Reading an antibody interface with ferrous iron transport protein A

The surface this antibody Fv covers on ferrous iron transport protein A, from Bacillota, is a patch of methionines and prolines near the N-terminus, bordered by arginines and glutamates. All structures here are predicted, and every binding outcome is computed from their interfaces rather than measured.

Target sequence: MEGAKMPLRMAPLGEEVEIRRLAADEKVKRHLENLGLAVGQRVTVLSAEGGAVILRVKDGRMALDRQMSAGIFI

Starting antibody: VH: EVTLKESGPALVKPTQTLTLTCTFSGFSSDPSDMKAGWIRQPPGKALEWLANILRRDKKVYNPSLKNRLTISKDTSKNQVVLTMTNMDPVDTATYYCARVFHKILDVWGQGTMVTVSS VL: DIQMTQSPSSLSASVGDRVTITCLASEDNDLLIAWYQQKPGKAPKLLIYANKFLHSGVPSRFSGSGSGTDYTLTISSLQPEDFATYYCQQDENGIITFGGGTKVEIK

Computed backbone of the complex, before any changes:
Amino acid sequence: MEGAKMPLRMAPLGEEVEIRRLAADEKVKRHLENLGLAVGQRVTVLSAEGGAVILRVKDGRMALDRQMSAGIFI
Amino acid sequence: EVTLKESGPALVKPTQTLTLTCTFSGFSSDPSDMKAGWIRQPPGKALEWLANILRRDKKVYNPSLKNRLTISKDTSKNQVVLTMTNMDPVDTATYYCARVFHKILDVWGQGTMVTVSS
Amino acid sequence: DIQMTQSPSSLSASVGDRVTITCLASEDNDLLIAWYQQKPGKAPKLLIYANKFLHSGVPSRFSGSGSGTDYTLTISSLQPEDFATYYCQQDENGIITFGGGTKVEIK
Repeated sequence: MEGAKMPLRMAPLGEEVEIRRLAADEKVKRHLENLGLAVGQRVTVLSAEGGAVILRVKDGRMALDRQMSAGIFI
Repeated sequence: EVTLKESGPALVKPTQTLTLTCTFSGFSSDPSDMKAGWIRQPPGKALEWLANILRRDKKVYNPSLKNRLTISKDTSKNQVVLTMTNMDPVDTATYYCARVFHKILDVWGQGTMVTVSS
Repeated sequence: DIQMTQSPSSLSASVGDRVTITCLASEDNDLLIAWYQQKPGKAPKLLIYANKFLHSGVPSRFSGSGSGTDYTLTISSLQPEDFATYYCQQDENGIITFGGGTKVEIK
């Protein structure tokens, strides 16, 4: 497969993308998974300025700081 | 393998409208997901981005040129069309189309040279 | 609008040299920079995306780095086929800007 090296912030705003890999330490990875951001989950990036990301996931919106967003690959 | 090819006139007179067509070949995904951009390069000069057309027909234009540019796509023909009005000799350049993949331009056409002169 | 100031505009180097090319962003937006290589008469081709990731098929002598306003492309050991013009590129909120280019010439 493509190798999943495209960081989440490279996603075009408003387009649904699929999480392909989580590359974060275990504590951050577990936190992301508890928020519903697991491999295979589809998300829409609504804002991606300055390393911070606002996502739509299913029916909700959430904000990820730089550390959390940096560990998500699409 | 996706390839892109630009077509249009090699010579345009000042004040005329330029129309360029980018044709995708080898595109295997849903044609409505076709995303493309146009970039120009005057001889010996730097690249200048002109416009993108994205999924769901979202269009983004270079702000300094947006009053002169129109981008559209015809998914039935695998084509993206750029129109640039009021051409001037300073618009003489090689015009490239490229596939937009996320925030990058990963496949480029060979380019087409457009000369604007009276 | 974010402008990318690329330096140097040209440089001369020998095969085997380490070459570093810099792009400076007009604002500190922690950008994701792409780098392109262009040979005369040819279209650009992608080398690096998201500051540091090599595009498929790009030799490992190419690397990218940077954050904040300063971004670099490095060629660790210049090869004859690397004599070309290099461009950085950013995409902030759908608006794409390129650097002015760096021509790498044989010494």

Numbering runs sequentially along each chain, without an antibody numbering scheme. Antibody residues carry VH or VL, and unprefixed residues belong to the target. Each step mutates the current lead, initially the starting antibody, and only improvements are carried forward.

Step 1. VL L32 rests against R9 and M10, and the framework residue VL Y49 against M6. What does VL L32E + VL Y49L do?

Result: Computed binding goes down sharply, and no reliable complex is modelled. A charge beside M10 or the loss of a ring over M6 could be responsible.

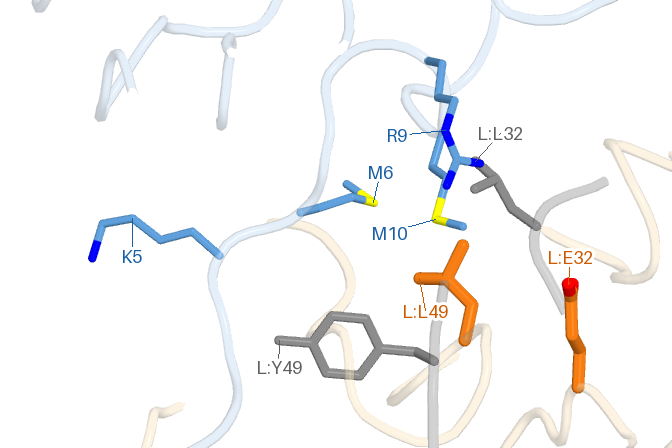
VL L32E + VL Y49L near K5, M6, R9 and M10, with old side chains gray, new ones orange and target residues blue. In every panel, a dashed line is a polar contact in that particular model; the discussion ignores those that don't recur across predictions.

Step 2. VH I104, in CDR-H3, only grazes M6 and M10. Does moving its branch point with VH I104L matter?

Result: Predicted binding is about the same, so the current lead stays. The leucine settles against M10 while VH H102 loses that contact, which suggests an even trade.

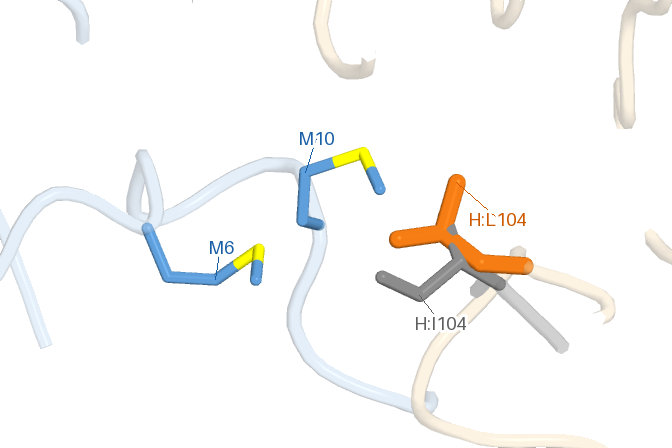
VH I104L beside M6 and M10.

Step 3. VL F53, in CDR-L2, lies on P7 and F73, while VL E92, in CDR-L3, sits near the like-charged E49. How does VL F53W + VL E92Y fare?

Result: Computed binding holds level, and the pair is dropped. The tyrosine hydrogen-bonds to E49, and VL Y49 and VL H55 reach M1, but the tryptophan merely brushes K5 and P7. Gains and losses may cancel.

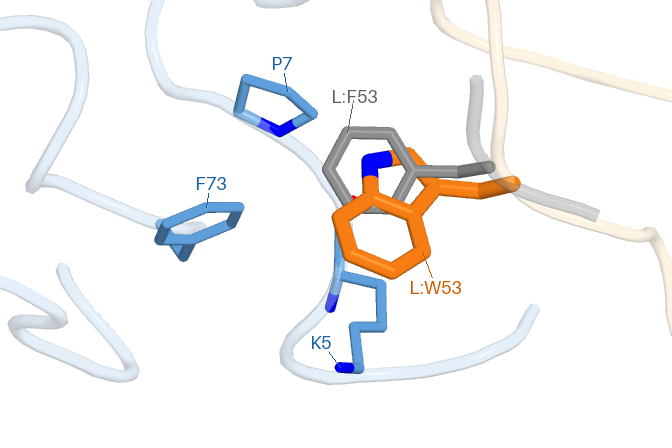
VL F53W near K5, P7 and F73.

Step 4. VH F101, in CDR-H3, touches M6. What comes of adding a hydroxyl through VH F101Y?

Result: The mutation is predicted to stabilize the complex and enters the current lead. The ring keeps M6, meets M1 and hydrogen-bonds to the M1 backbone, while VL Y49 and VL H55 also contact M1. The hydroxyl plausibly helps anchor the target's N-terminus.

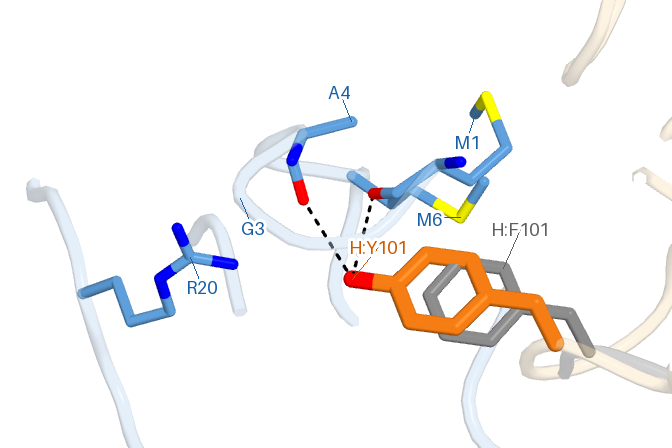
VH F101Y with M1, G3, A4 and M6.

Step 5. VL A50, in CDR-L2, sits against P7 and M10. What happens with the larger side chain of VL A50V?

Result: Predicted binding is much weaker, with no dependable placement of the antibody. The space probably fits a methyl group but not a branched side chain.

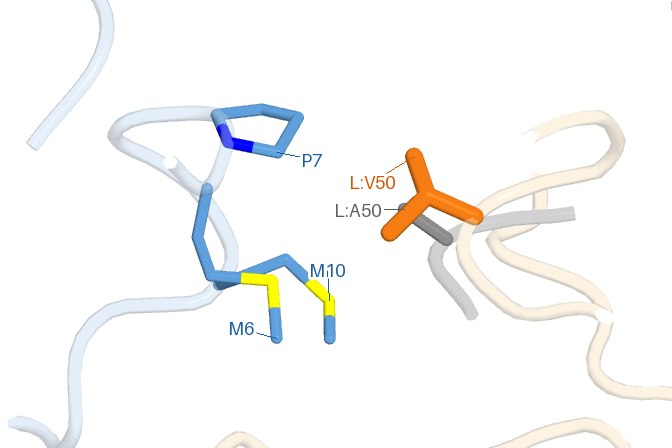
VL A50V beside M6, P7 and M10.

Step 6. VH K103, in CDR-H3, hydrogen-bonds to the R9 backbone and leans on M10. What if VH K103D reverses its charge?

Result: The reversal is computed to be strongly unfavorable, leaving the binding mode uncertain. Although R9 is positive, the bond is to its backbone, and a short aspartate likely replaces neither the lysine's donor group nor its reach across M10.

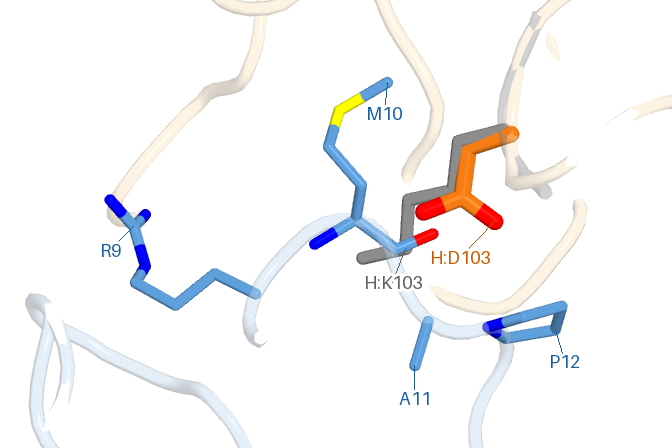
VH K103D laid onto the earlier design's pose, near R9, M10, A11 and P12.

Step 7. VH D106, in CDR-H3, touches M1 and hydrogen-bonds to its backbone, and VL Y49 covers M1 and M6. Where does VH D106R + VL Y49R take the design?

Result: Computed binding goes far down, and no convincing complex forms. Two long cations may suit these methionines poorly, though their separate effects are unknown.

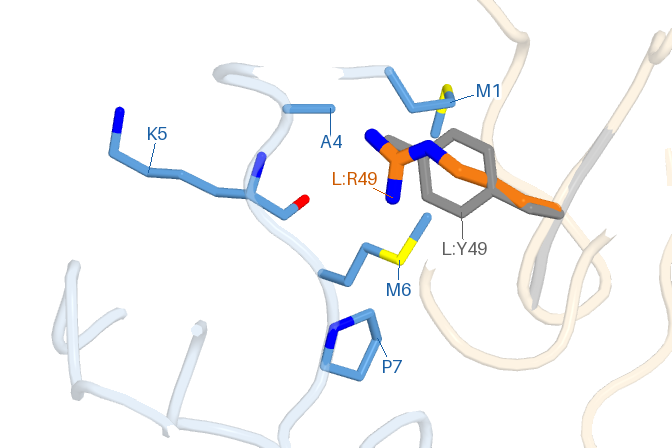
VL Y49R laid onto the earlier design's pose, near M1, K5 and M6.

Step 8. VH H102, in CDR-H3, contacts M6, M10 and I74, next to VH K103 on R9 and M10. How about VH H102L + VH K103R?

Result: Predicted binding is weaker, and the new contacts cannot be trusted. The positive charge is preserved, so shape may be the issue, whether the missing ring or the bulkier arginine.

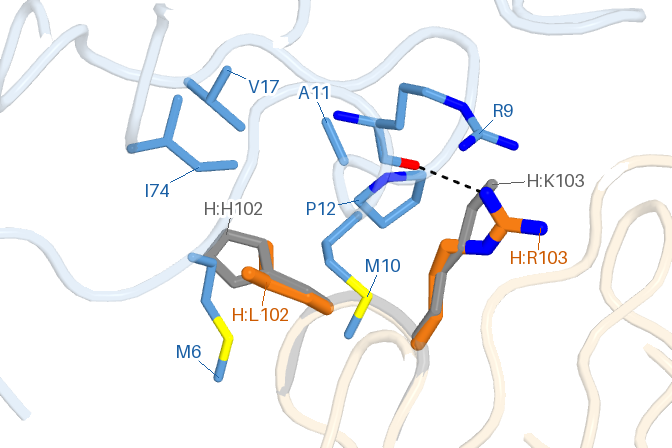
VH H102L + VH K103R among M6, R9, M10 and I74.

Step 9. VH Y101 holds M1 and M6, and VL L32, in CDR-L1, meets R9 and M10. What follows from VH Y101Q + VL L32E?

Result: The pair is predicted to destabilize the complex severely, with no clear docking. The glutamate shared with step 1 is a suspect, but it is never tested alone.

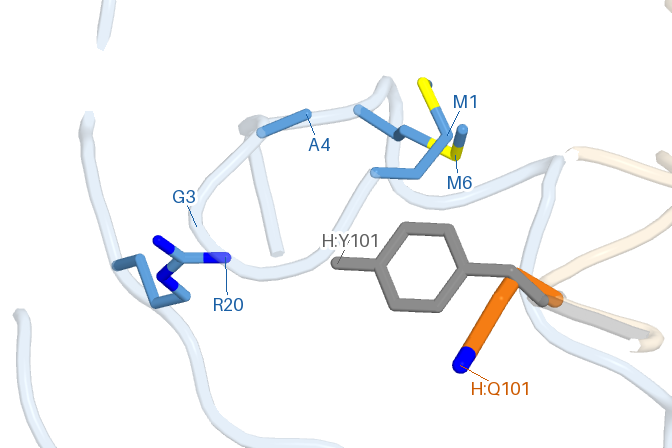
VH Y101Q laid onto the earlier design's pose, near M1, G3, A4 and M6.

Step 10. VH H102 faces the nonpolar M6, M10 and I74. What does an aliphatic replacement, VH H102I, bring?

Result: Computed binding goes down steeply, and the antibody finds no well-defined position. Hydrophobicity alone is evidently insufficient, and a branched chain may fit badly where a flat ring lay.

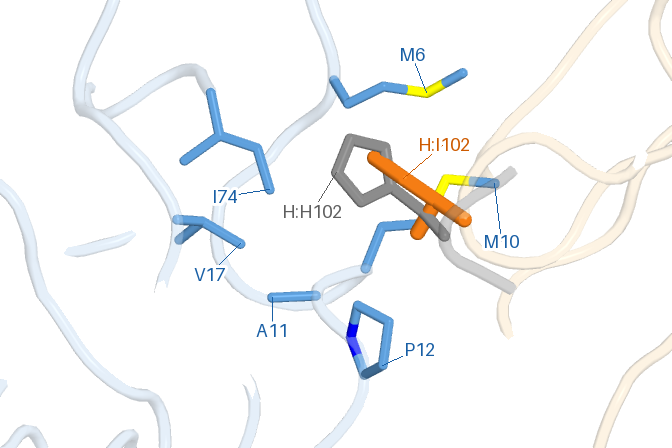
VH H102I facing M6, M10 and I74.

Step 11. VH H102 has those same partners, and VH I104 now touches M1 and M6. What is the effect of VH H102F + VH I104L?

Result: Predicted binding is stronger, and both mutations join the current lead. The phenylalanine keeps M6, M10 and I74, and the leucine shifts to M10, although VH Y101 loses M6 and VL D30 loses its salt bridge to R9. A flat, nonpolar ring probably suits this site. The leucine made little difference in step 2, but it may contribute in this setting.

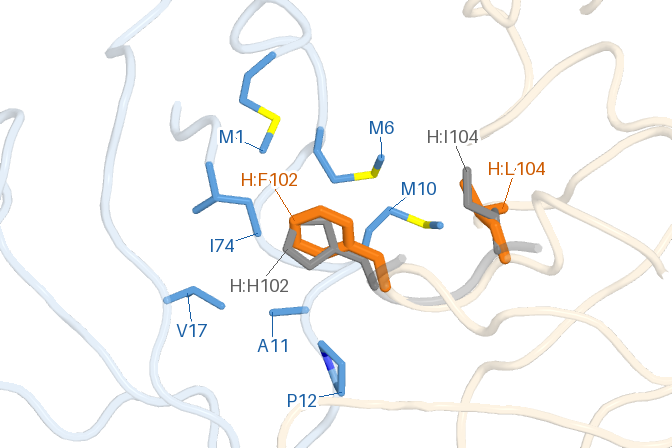
VH H102F + VH I104L with M1, M6, M10 and I74.

Step 12. VL L32 lies along P7, R9 and M10, while VL H55, in CDR-L2, has no lasting target contact. How does VL L32M + VL H55F compare?

Result: Computed binding goes up, and both are kept. The methionine retains the leucine's partners, and the phenylalanine reaches M1. In CDR-L1, VL D28 gains a salt bridge to R66, VL N29 a backbone hydrogen bond to R9, and VL D30 contact with R9. Covering M1, resettling this loop, or both could explain the gain.

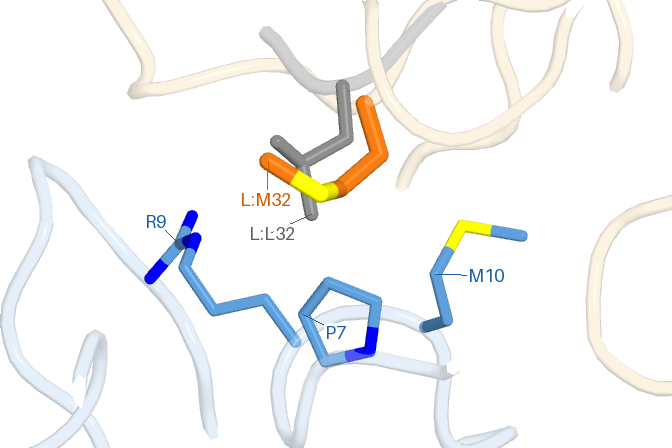
VL L32M along P7, R9 and M10.

Step 13. VH V60, in CDR-H2, makes no consistent contact with the target. Does VH V60I change anything?

Result: The mutation is computed to be unfavorable. The isoleucine also stays off the target. Elsewhere VL N29 gains G50 and G51, VL E92 meets E49, and VL D30 loses its packing against R9. These shifts do not clearly explain the decline.

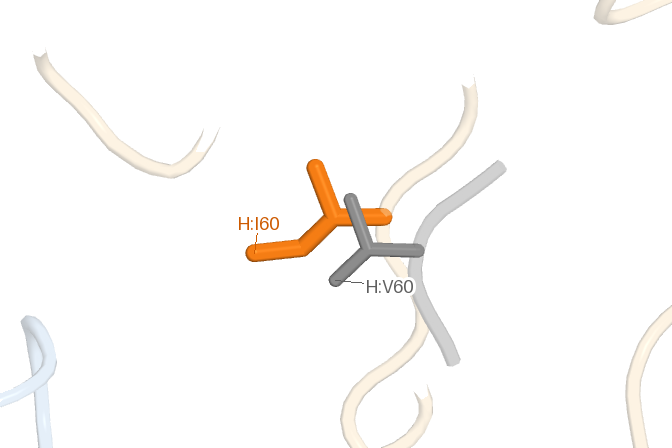
VH V60I, with no target residue close enough to draw.

Step 14. VL Y49 now rests on K5 and M6, and VL F53 on P7 and F73. What do the polar side chains of VL Y49E + VL F53Q do?

Result: Predicted binding is far weaker, without a credible bound arrangement. Any attraction between the glutamate and K5 seems unable to repay the removal of both aromatic faces.

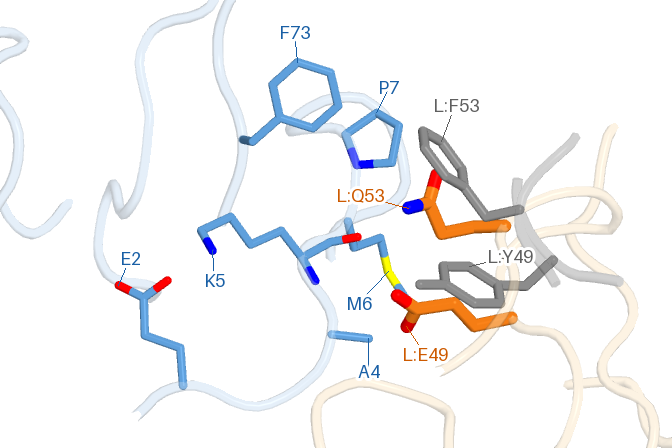
VL Y49E + VL F53Q near K5, M6, P7 and F73.

Step 15. VH F102 touches M6, M10 and I74, and VL M32 touches P7, R9 and M10. How does the complex respond to VH F102R + VL M32D?

Result: These mutations are predicted to destabilize it greatly, and its geometry becomes uncertain. Both put charge next to M10, where shedding water is probably costly.

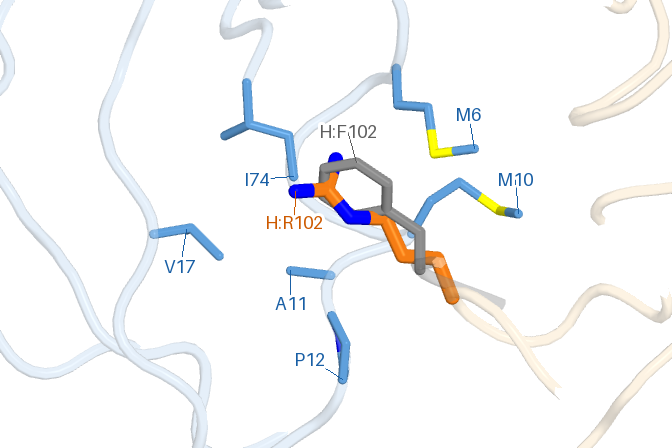
VH F102R near M6, M10 and I74.

Step 16. VL I95, in CDR-L3, has no regular partner on the target. What does introducing a charge with VL I95R do?

Result: Computed binding is essentially unchanged, and the current lead stands. The arginine finds no partner either, though VL M32 loses P7. The charge is presumably tolerated because it lies outside the interface.

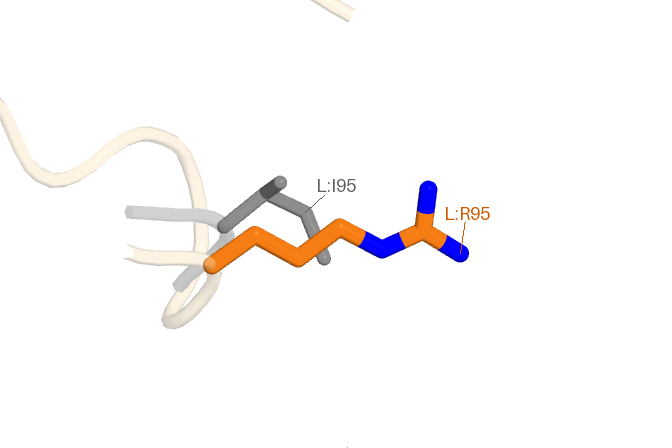
VL I95R, with no target residue within drawing range.

Step 17. VH R55, in CDR-H2, leans on E15, and VH F102 on M6, M10 and I74. What should we expect from VH R55Y + VH F102W?

Result: Computed binding goes down. The tyrosine still touches E15, while the tryptophan keeps M6 and I74, adds A11, P12 and V17, and gives up M10. Losing M10, or the positive charge near E15, may outweigh the wider reach.

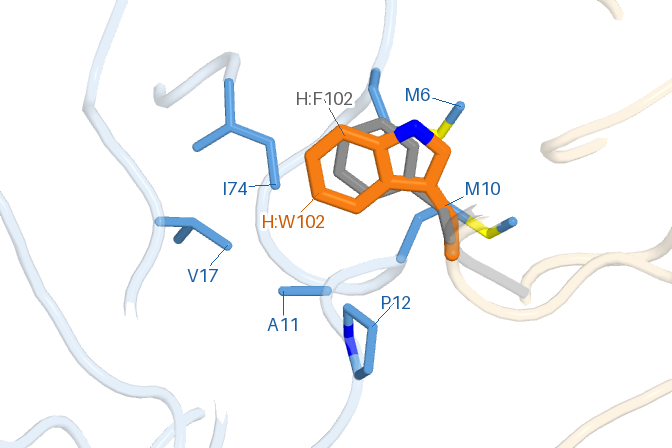
VH F102W among M6, M10, A11, P12, V17 and I74.

Step 18. VL F55 sits against M1. What happens when VL F55L exchanges its ring for an aliphatic chain?

Result: The exchange is computed to be favorable and is kept. The leucine stays on M1, VL Y49 regains M1, and VH R99 forms a salt bridge with E2. A smaller nonpolar group may let the target's N-terminus settle closer.

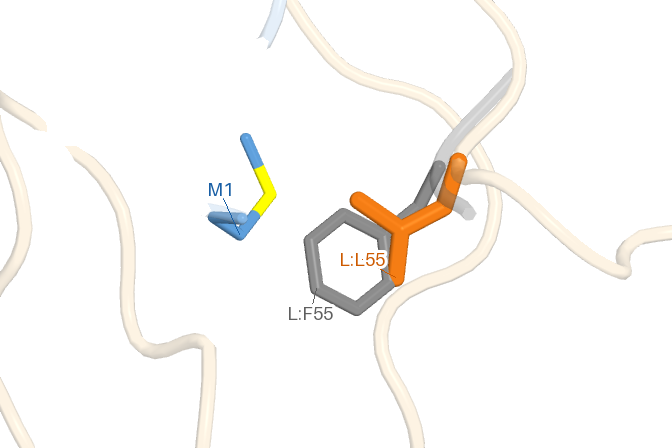
VL F55L beside M1.

The best design carries VH F101Y + VH H102F + VH I104L + VL L32M + VL H55L, and its predicted binding is much stronger than that of the starting antibody.

Final sequence: VH: EVTLKESGPALVKPTQTLTLTCTFSGFSSDPSDMKAGWIRQPPGKALEWLANILRRDKKVYNPSLKNRLTISKDTSKNQVVLTMTNMDPVDTATYYCARVYFKLLDVWGQGTMVTVSS VL: DIQMTQSPSSLSASVGDRVTITCLASEDNDLMIAWYQQKPGKAPKLLIYANKFLLSGVPSRFSGSGSGTDYTLTISSLQPEDFATYYCQQDENGIITFGGGTKVEIK

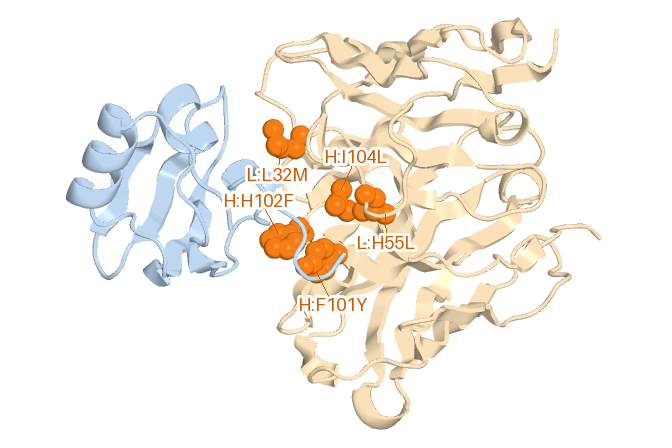
The whole final complex, with the target pale blue, the antibody pale orange and side chains that differ from the start as orange spheres.

So what does this target want? The predictions favor closely fitted, largely nonpolar cover over M1, M6, P7 and M10. In CDR-H3, that means tyrosine at VH 101 over M1 and M6, a phenyl ring at VH 102 against M6, M10 and I74, leucine at VH 104, and lysine at VH 103 to bond with the R9 backbone. On the light chain, they favor a flexible nonpolar residue at VL 32, aromatics at VL 49 and VL 53, a small alanine at VL 50, and leucine at VL 55 beside M1. Several of these preferences rest on paired mutations.

Salt bridges line the rim of the modelled interface, where VH K35 meets E15, VH R99 meets E2, VL D28 meets R66 and VL D30 meets R9. The predictions argue against replacing the nonpolar cover with charged side chains, reversing the charge at VH 103, crowding VL 50, or trading the ring at VH 102 for a branched aliphatic chain.